Side-chain swaps in a minibinder against a glyoxalase-related protein

The target was a glyoxalase-related protein domain-containing protein from Hyphomicrobiales, possibly a single domain of it.

Target sequence: MSNISLPSLTDLKAEAKKLRAQASEAETPLSHSQALEQIAKRYGYRNWNVIAAAANQPKAGNRFYEGMRLSGHYLSQPFAGKVLKVQPTEQQGSYQLTILFDQPVDVVSFESFSAFRQRVSCTIGPDGTSPQQTSNGEPHMRLDL

Starting binder, 63 residues: DDEEIFEERFREKEEKIIEFAREFAKDDPELLEKLLSMIYEVFKILRSEDNPDDVTFRFRRSQ

This is the structural model for those sequences.
Amino acid sequence: MSNISLPSLTDLKAEAKKLRAQASEAETPLSHSQALEQIAKRYGYRNWNVIAAAANQPKAGNRFYEGMRLSGHYLSQPFAGKVLKVQPTEQQGSYQLTILFDQPVDVVSFESFSAFRQRVSCTIGPDGTSPQQTSNGEPHMRLDL
Amino acid sequence: DDEEIFEERFREKEEKIIEFAREFAKDDPELLEKLLSMIYEVFKILRSEDNPDDVTFRFRRSQ
């Protein structure tokens, strides 16, 4: 039995909410707890507590996950940091990430003025780069993969 | 201390940062032009992001 890709805890809860809405339309209402337990059963888990714990674990085979450490360049400045949030996008293989840098990154090279970024949200495509580009055509974010 | 520090997180405060830059460089039009250009580019970058947050600006006087 393979658990290659388990949805996030947030997505599992959204599935339960959808199940409750469907059950209400069918005049077989489910409690919040009952919906969560049915979702756990759907994915082959004994109960909600077990699947919720599994959804919070780093996942083998997932490209990005919350708590994951990564590095790269933001606006051409090197960084290392931690992923705070992962959301898949409508485009396959593309993810919206929120990254907390270990240290603030100064994105301006000037003696009397600095602009520091430490928490950045960006979309990352399959090649590890963001679609947003500087005026020079460089991606805003380039991850080391 | 030989450093003046203004730190402001981005949250619809672009006008405040520009106003500070004008006062900081009021006697140096060439510096002011450079500061405003850099501020514009930073906000252009931030507007291209889905959820811009967490920028801190710092102004320093040269020694």

The site centred on a target strand running from Phe113 to Phe116. Val108 and Phe110 offered a hydrophobic surface at one end, while Arg117 and Arg119 supplied positive charge at the other, with Tyr74, Leu75, Gln132 and His140 also contributing. The binder met it with its second helix, an acidic loop and a short strand.

All structures and outcomes here came from computation, and no affinity was measured. Each mutant was made from and compared with the incumbent, the best design so far. Residues cited with numbers up to 63 are the binder's, and higher ones are the target's.

The first mutant was p.Leu31Asn + p.Arg58Ile + p.Arg60Asn. Leu31 had rested on target Phe110 and Arg58 on Phe116, while Arg60 hydrogen-bonded to Glu111, Ser112 and Ser114. Predicted affinity was lower. Ile58 preserved its contacts, but Asn31 only grazed the target and Asn60 kept just the backbone bond to Ser112, suggesting that asparagine lacked the necessary hydrophobic surface or reach.

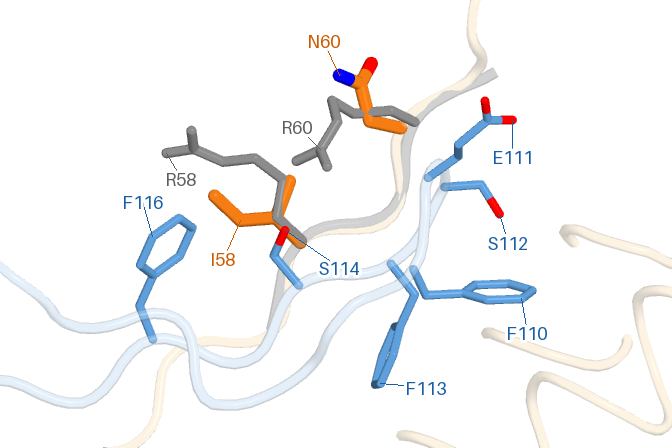
Swaps p.Arg60Asn + p.Arg58Ile near Ser112, Ser114 and Phe116, with old side chains gray, new ones orange and target residues blue. Here and below, any dashes link polar atoms that lie close in one sampled model; the discussion ignores those that don't recur across predictions.

In p.Lys34Phe + p.Glu49Gln + p.Phe59Gly, the old residues had respectively touched target Phe110, bonded to Tyr74 and Arg117, and covered Phe113. Predicted affinity was far lower, and the binder could not be placed reliably. Removing both a salt-bridging charge and an aromatic ring was a plausible cause.

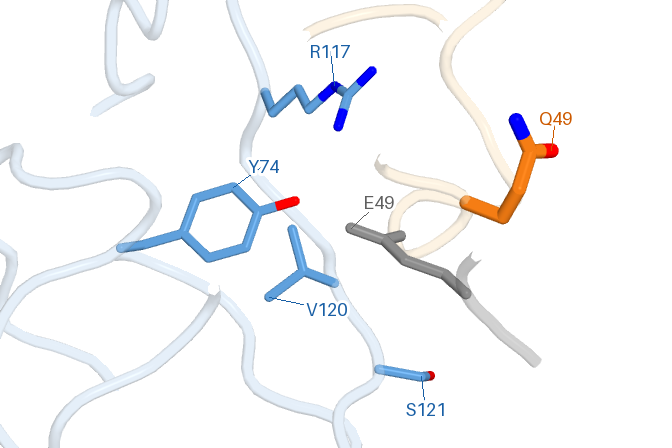
Swap p.Glu49Gln with target Tyr74 and Arg117.

Next, p.Leu35Ile + p.Glu49Lys + p.Phe57Leu changed the same glutamate and two residues lying against target Phe113. The result was much lower predicted affinity. Ile35 and Leu57 still reached Phe113, but Lys49 found no stable partner, probably because its positive charge was unwelcome beside Arg117.

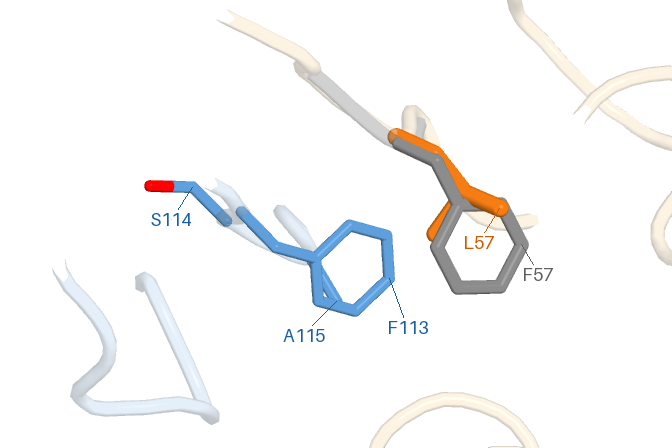
Swap p.Phe57Leu beside target Phe113 and Ala115.

The mutant p.Leu31Ala + p.Val55Asn + p.Thr56Ser altered residues that met target Phe110, Arg117 and the Phe116 backbone, respectively. Its predicted affinity was far lower, with no dependable binding arrangement. Reduced hydrophobic surface and the loss of strand-favoring branched residues may both have mattered.

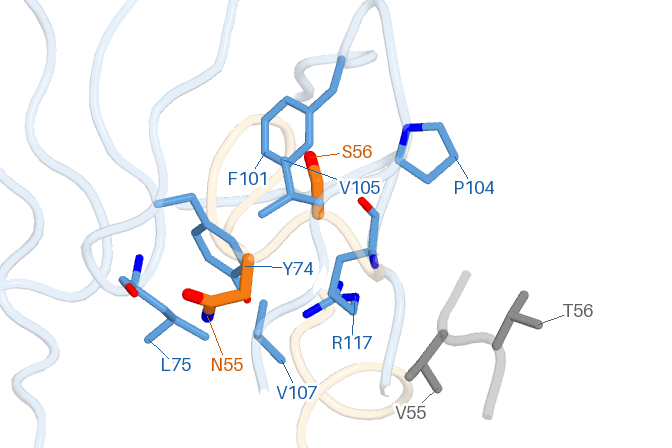
Swaps p.Thr56Ser + p.Val55Asn overlaid on the incumbent's pose, with target Tyr74, Val107 and Arg117.

With p.Lys34Gln + p.Leu46Val + p.Phe59Met + p.Ser62Asp, the affected contacts were to target Phe110, Arg117, Phe113 and, marginally, Glu111. Predicted affinity came out lower. The packing partners remained, but Asp62 brought negative charge close to Glu111, so repulsion may have contributed.

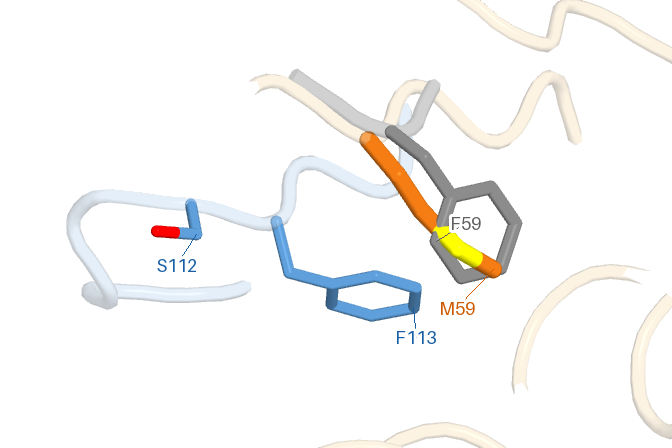
Swap p.Phe59Met near target Ser112 and Phe113.

Then came p.Ile45Val + p.Asp53Glu + p.Val55Thr + p.Arg58Val. Ile45 had contacted target Leu75 and His140, Asp53 had paired with Arg119, and the others had leaned on Arg117 and Phe116. This gave lower predicted affinity. Thr55 added a hydrogen bond to Arg117, but the Arg119 salt bridge and binder Asp54's backbone bond to Arg117 disappeared, suggesting a disturbed loop.

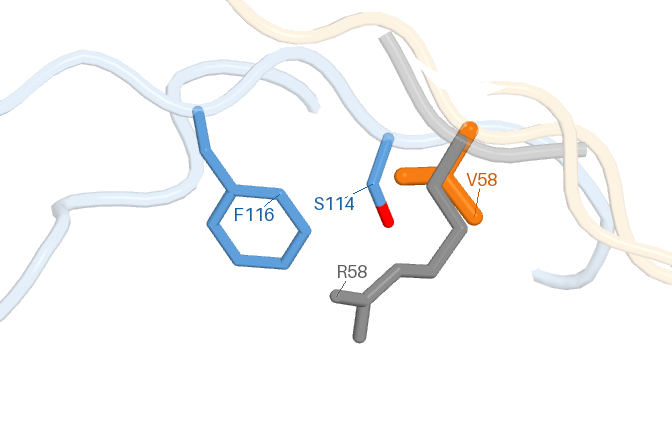
Swap p.Arg58Val with target Ser114 and Phe116.

The swaps p.Ile39Arg + p.Val55Tyr + p.Thr56Arg + p.Arg58Ile replaced residues lining target Phe113, Ser114, Phe116 and Arg117. Predicted affinity was much lower, and the binder's position was uncertain. A charge against Phe113 or extra bulk beside Arg117 could have been responsible.

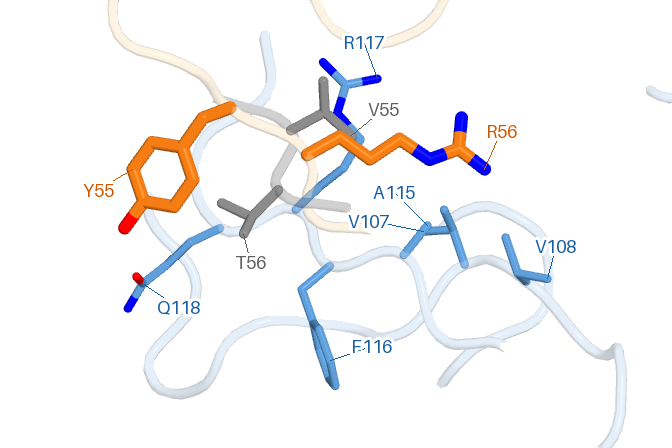
Swaps p.Val55Tyr + p.Thr56Arg near target Phe116 and Arg117.

In p.Met38Leu + p.Ser48Gln + p.Arg58Val, Met38 had sat among target Val108, Phe110 and Phe113, Ser48 had made a backbone bond to Gln132, and Arg58 had met Ser114 and Phe116. Predicted affinity was higher, and this mutant became the incumbent. Leu38 and Val58 kept those partners, while Gln48 added packing against Gln132 and His140 and binder Glu49 settled against Tyr74. The extra packing may have outweighed the loss of Asp53's salt bridge, though no swap was tested alone.

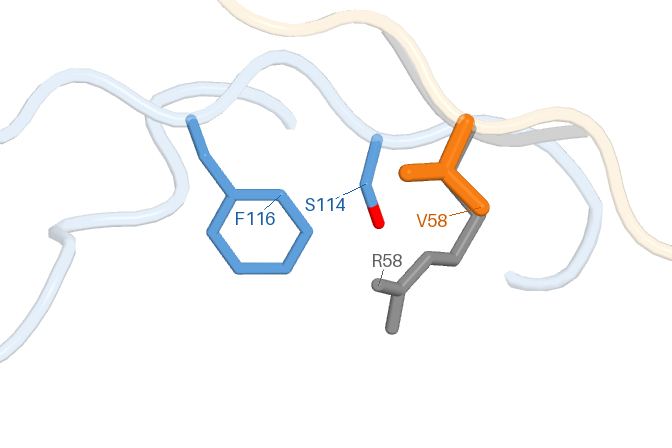
Target Ser114 and Phe116 around p.Arg58Val.

On that background, p.Val55Tyr + p.Val58Met + p.Arg60Leu changed the valines against target Arg117 and Phe116, and the arginine bonded to Ser114 and the Phe110 to Ser112 backbone. Predicted affinity was far lower, and no trustworthy complex emerged. Leucine cannot make arginine's side-chain hydrogen bonds, and Tyr55 may have crowded the loop.

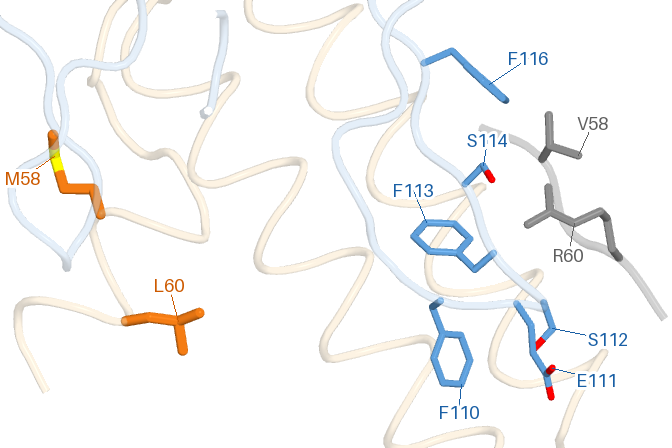
Swaps p.Arg60Leu + p.Val58Met overlaid on the incumbent's pose, with target Ser112, Ser114 and Phe116.

The combination p.Lys34Tyr + p.Leu46Ile + p.Glu49Gln + p.Phe59Tyr involved packing against target Phe110, Arg117 and Phe113, plus Glu49's bonds to Tyr74 and Arg117. It had much lower predicted affinity and could not be positioned with confidence. Neutralizing Glu49 was one possible reason.

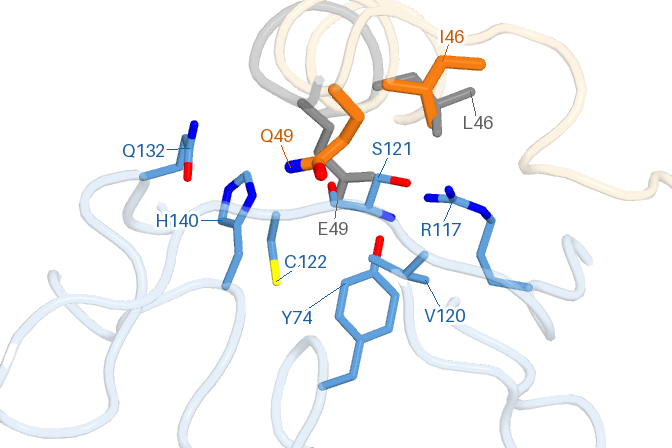
Swaps p.Glu49Gln + p.Leu46Ile overlaid on the incumbent's pose, with target Tyr74 and Arg117.

For p.Leu46Ile + p.Glu49Val + p.Asp54Glu + p.Phe57Tyr, the first three old residues had engaged target Arg117, with Glu49 also holding Tyr74 and Asp54 the Arg119 backbone. Phe57 had covered Phe113 and Ala115. Predicted affinity was far lower. Tyr57 kept its partners and Glu54 formed a salt bridge with Arg119, which apparently could not compensate for Ile46 and Val49 largely disengaging and Asp54's bonds vanishing.

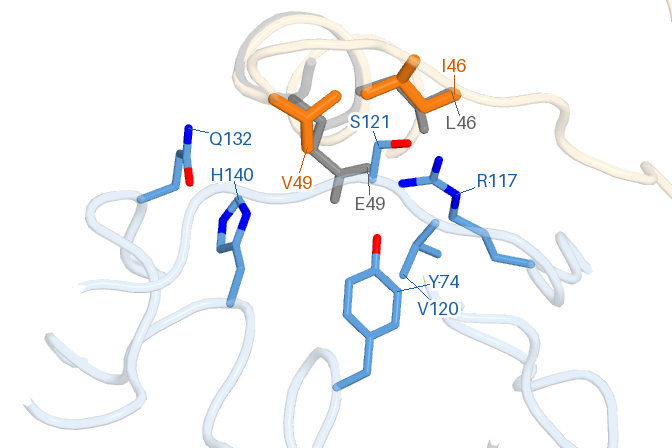
Swaps p.Glu49Val + p.Leu46Ile near target Tyr74, Arg117 and Ser121.

The next mutant was p.Phe10Leu + p.Ile45Val + p.Leu46Met + p.Asn51Asp. Phe10 had no lasting target contact, Ile45 met Leu75 and His140, Leu46 met Arg117, and Asn51 skimmed Arg117 and Ser121. Higher predicted affinity made this the new incumbent. Val45 and Met46 retained their partners, Leu10 stayed out of the interface, and Asp51 brushed Arg119. Elsewhere, binder Phe24 reached Ser112, and Glu49 traded its packing against Tyr74 for packing and a hydrogen bond with Ser121. A subtle reseating of the binder may explain the gain.

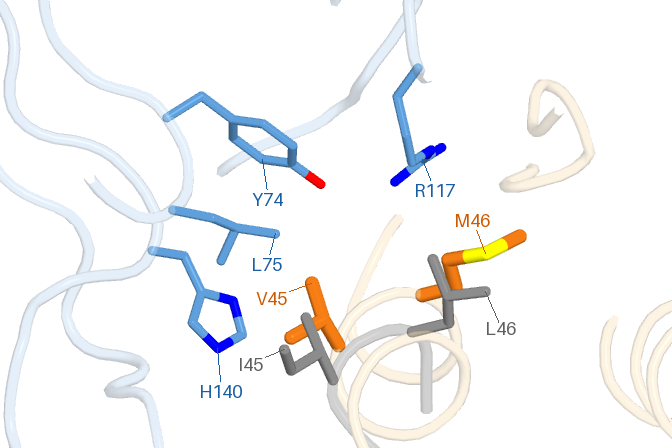
Swaps p.Ile45Val + p.Leu46Met among target Leu75, Arg117 and His140.

From there, p.Met46Leu + p.Asp51Glu + p.Asp54Val changed a contact with target Arg117, a glancing one with Arg119, and Asp54's hydrogen bonds along Arg117 to Arg119. Predicted affinity was lower. Leu46 still met Arg117, but Val54 kept only its backbone bond, and binder Glu49 and Asp50 let go of Ser121. The loop probably depended on the Asp54 carboxylate.

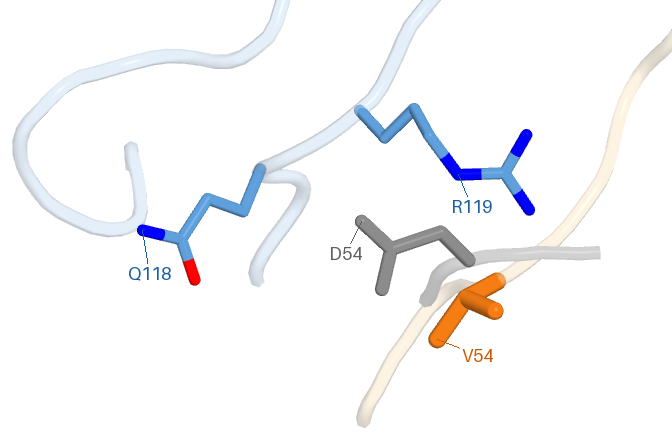
Swap p.Asp54Val beside target Gln118 and Arg119.

In p.Leu38Ala + p.Ile39Leu + p.Asp54Val + p.Phe57Leu, that aspartate was replaced along with three residues surrounding target Phe113. Here predicted affinity was far lower. Phe113 stayed in contact, but Ala38 no longer reached Val108 and Val54 made no hydrogen bonds. Thinner hydrophobic packing likely compounded the loop's loss.

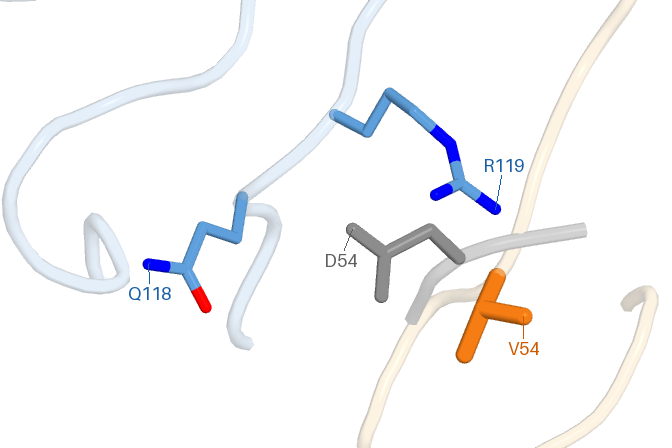
Target Gln118 and Arg119 around p.Asp54Val.

The swaps p.Val45Leu + p.Val58Arg + p.Arg60Ser affected packing against target Leu75, His140 and Phe116, and Arg60's bonds around Ser112. They yielded lower predicted affinity. Leu45 and Arg58 held the same partners, whereas Ser60 retained only the backbone bond to Ser112. Losing arginine's other bonds seemed a likely cost, although binder Glu49 also left Ser121.

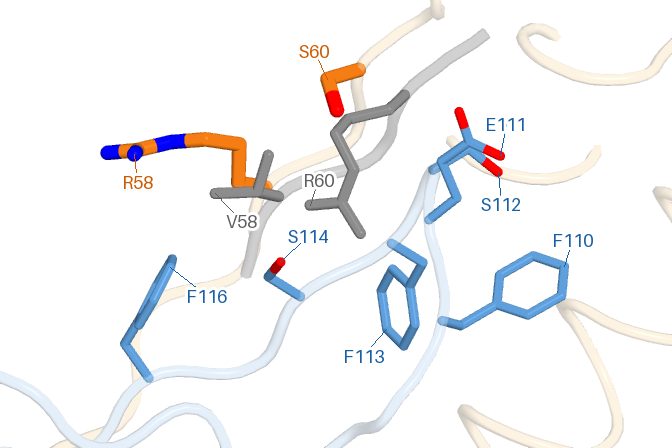
Swaps p.Arg60Ser + p.Val58Arg along target Ser112, Ser114 and Phe116.

With p.Leu31Ile + p.Val45Thr + p.Asp54Thr + p.Arg60Tyr, the first two old residues had touched target Phe110, Leu75 and His140, and the others had bonded to the backbone at either end of the target strand. Predicted affinity was much lower. Thr45 kept its contacts, but Ile31 and Thr54 scarcely reached the target. Tyr60 lay along Ser112 to Ser114 without bonding to Phe110 or Glu111, and its added packing apparently could not offset these losses.

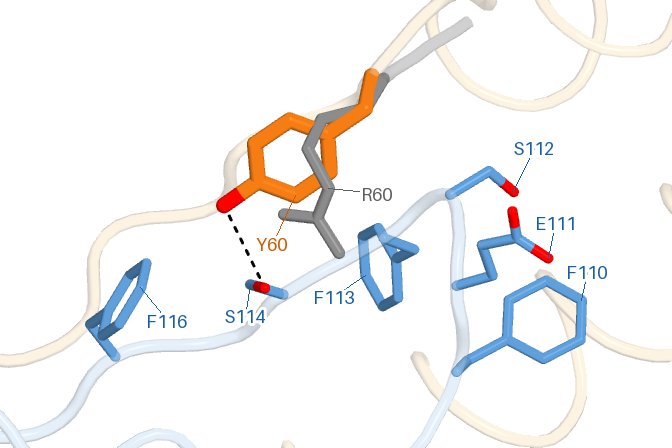
Swap p.Arg60Tyr with target Phe110 through Ser114.

The mutant p.Val45Arg + p.Gln48Met + p.Asp51Gly + p.Phe57Leu changed helix contacts with target Leu75, Gln132 and His140, a faint one with Arg119, and the ring over Phe113 and Ala115. Its predicted affinity was far lower. The new residues kept nearly the same partners, so the contacts did not readily explain so large a drop, though binder Phe24 left Ser112 and Glu49 left Ser121.

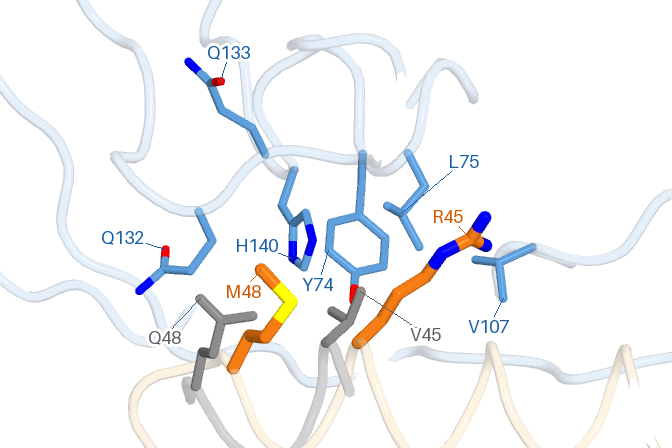
Swaps p.Val45Arg + p.Gln48Met near target Leu75, Gln132 and His140.

In p.Lys44Glu + p.Glu49Ile + p.Asp54Asn + p.Val58Ala, Lys44 had grazed target Ser135, the two acids had bonded to Tyr74, Arg117 to Arg119 and Ser121, and Val58 had rested on Phe116. Much lower predicted affinity followed. Ile49 lost its polar bonds, Asn54 those to the Gln118 and Arg119 backbone, and Ala58 its packing. These losses probably outweighed a new salt bridge from binder Asp51 to Arg119.

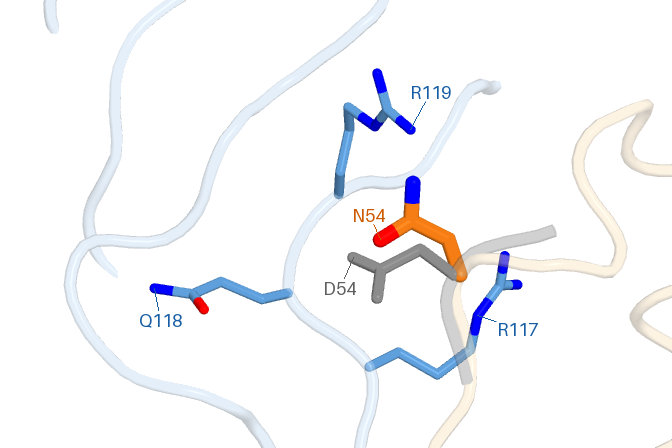
Swap p.Asp54Asn beside target Arg117, Gln118 and Arg119.

The swaps p.Ile39Tyr + p.Met46Gln + p.Phe59Ser replaced two residues against target Phe113 and the methionine against Arg117. Predicted affinity was far lower, leaving the binding geometry unresolved. A bulky tyrosine and a small polar serine may have broken up the cluster around Phe113.

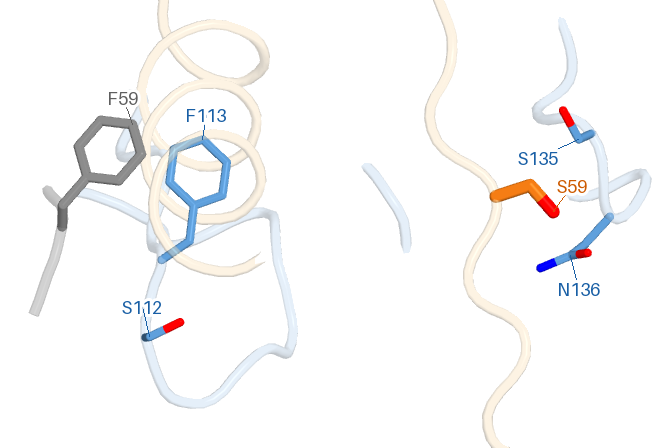
Swap p.Phe59Ser overlaid on the incumbent's pose, with target Ser112 and Phe113.

The best design overall was the twelfth mutant, which differed from the start by p.Phe10Leu + p.Met38Leu + p.Ile45Val + p.Leu46Met + p.Ser48Gln + p.Asn51Asp + p.Arg58Val. Its predicted affinity was far higher than the starting binder's, and its interface was modelled with confidence.

Final sequence: DDEEIFEERLREKEEKIIEFAREFAKDDPELLEKLLSLIYEVFKVMRQEDDPDDVTFVFRRSQ

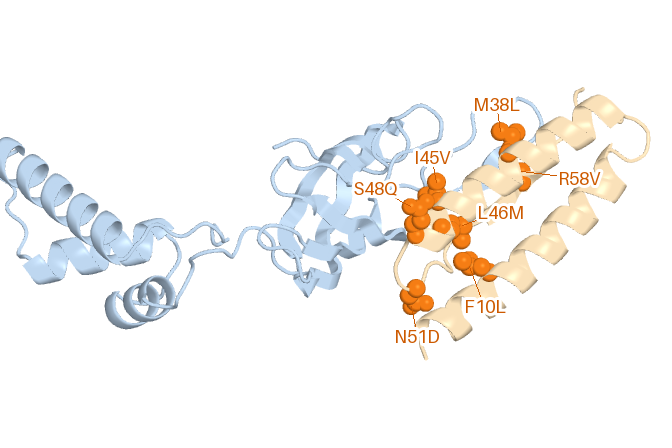
The final complex, with the target pale blue, the binder pale orange and side chains that differ from the start as orange spheres.

Because swaps always came in groups, preferences at single positions remained inferences. The predictions favored a hydrophobic face of binder Leu31, Leu35, Leu38, Ile39, Phe57 and Phe59 around target Phe110 and Phe113. They also favored backbone pairing through Thr56 and Val58, followed by a long hydrogen-bond donor, Arg60. At the basic end of the site they favored two carboxylates, Glu49 for target Tyr74 and Arg117, and Asp54 for the Gln118 and Arg119 backbone. Nonpolar Val45, Met46 and Val55 supported this region, with Gln48 reaching target Gln132 and His140. The predictions argued against neutralizing or reversing Glu49, replacing Asp54, Arg60, Phe57 or Phe59 even with similar residues, and putting charge, polarity or extra bulk at positions 39, 45 and 55.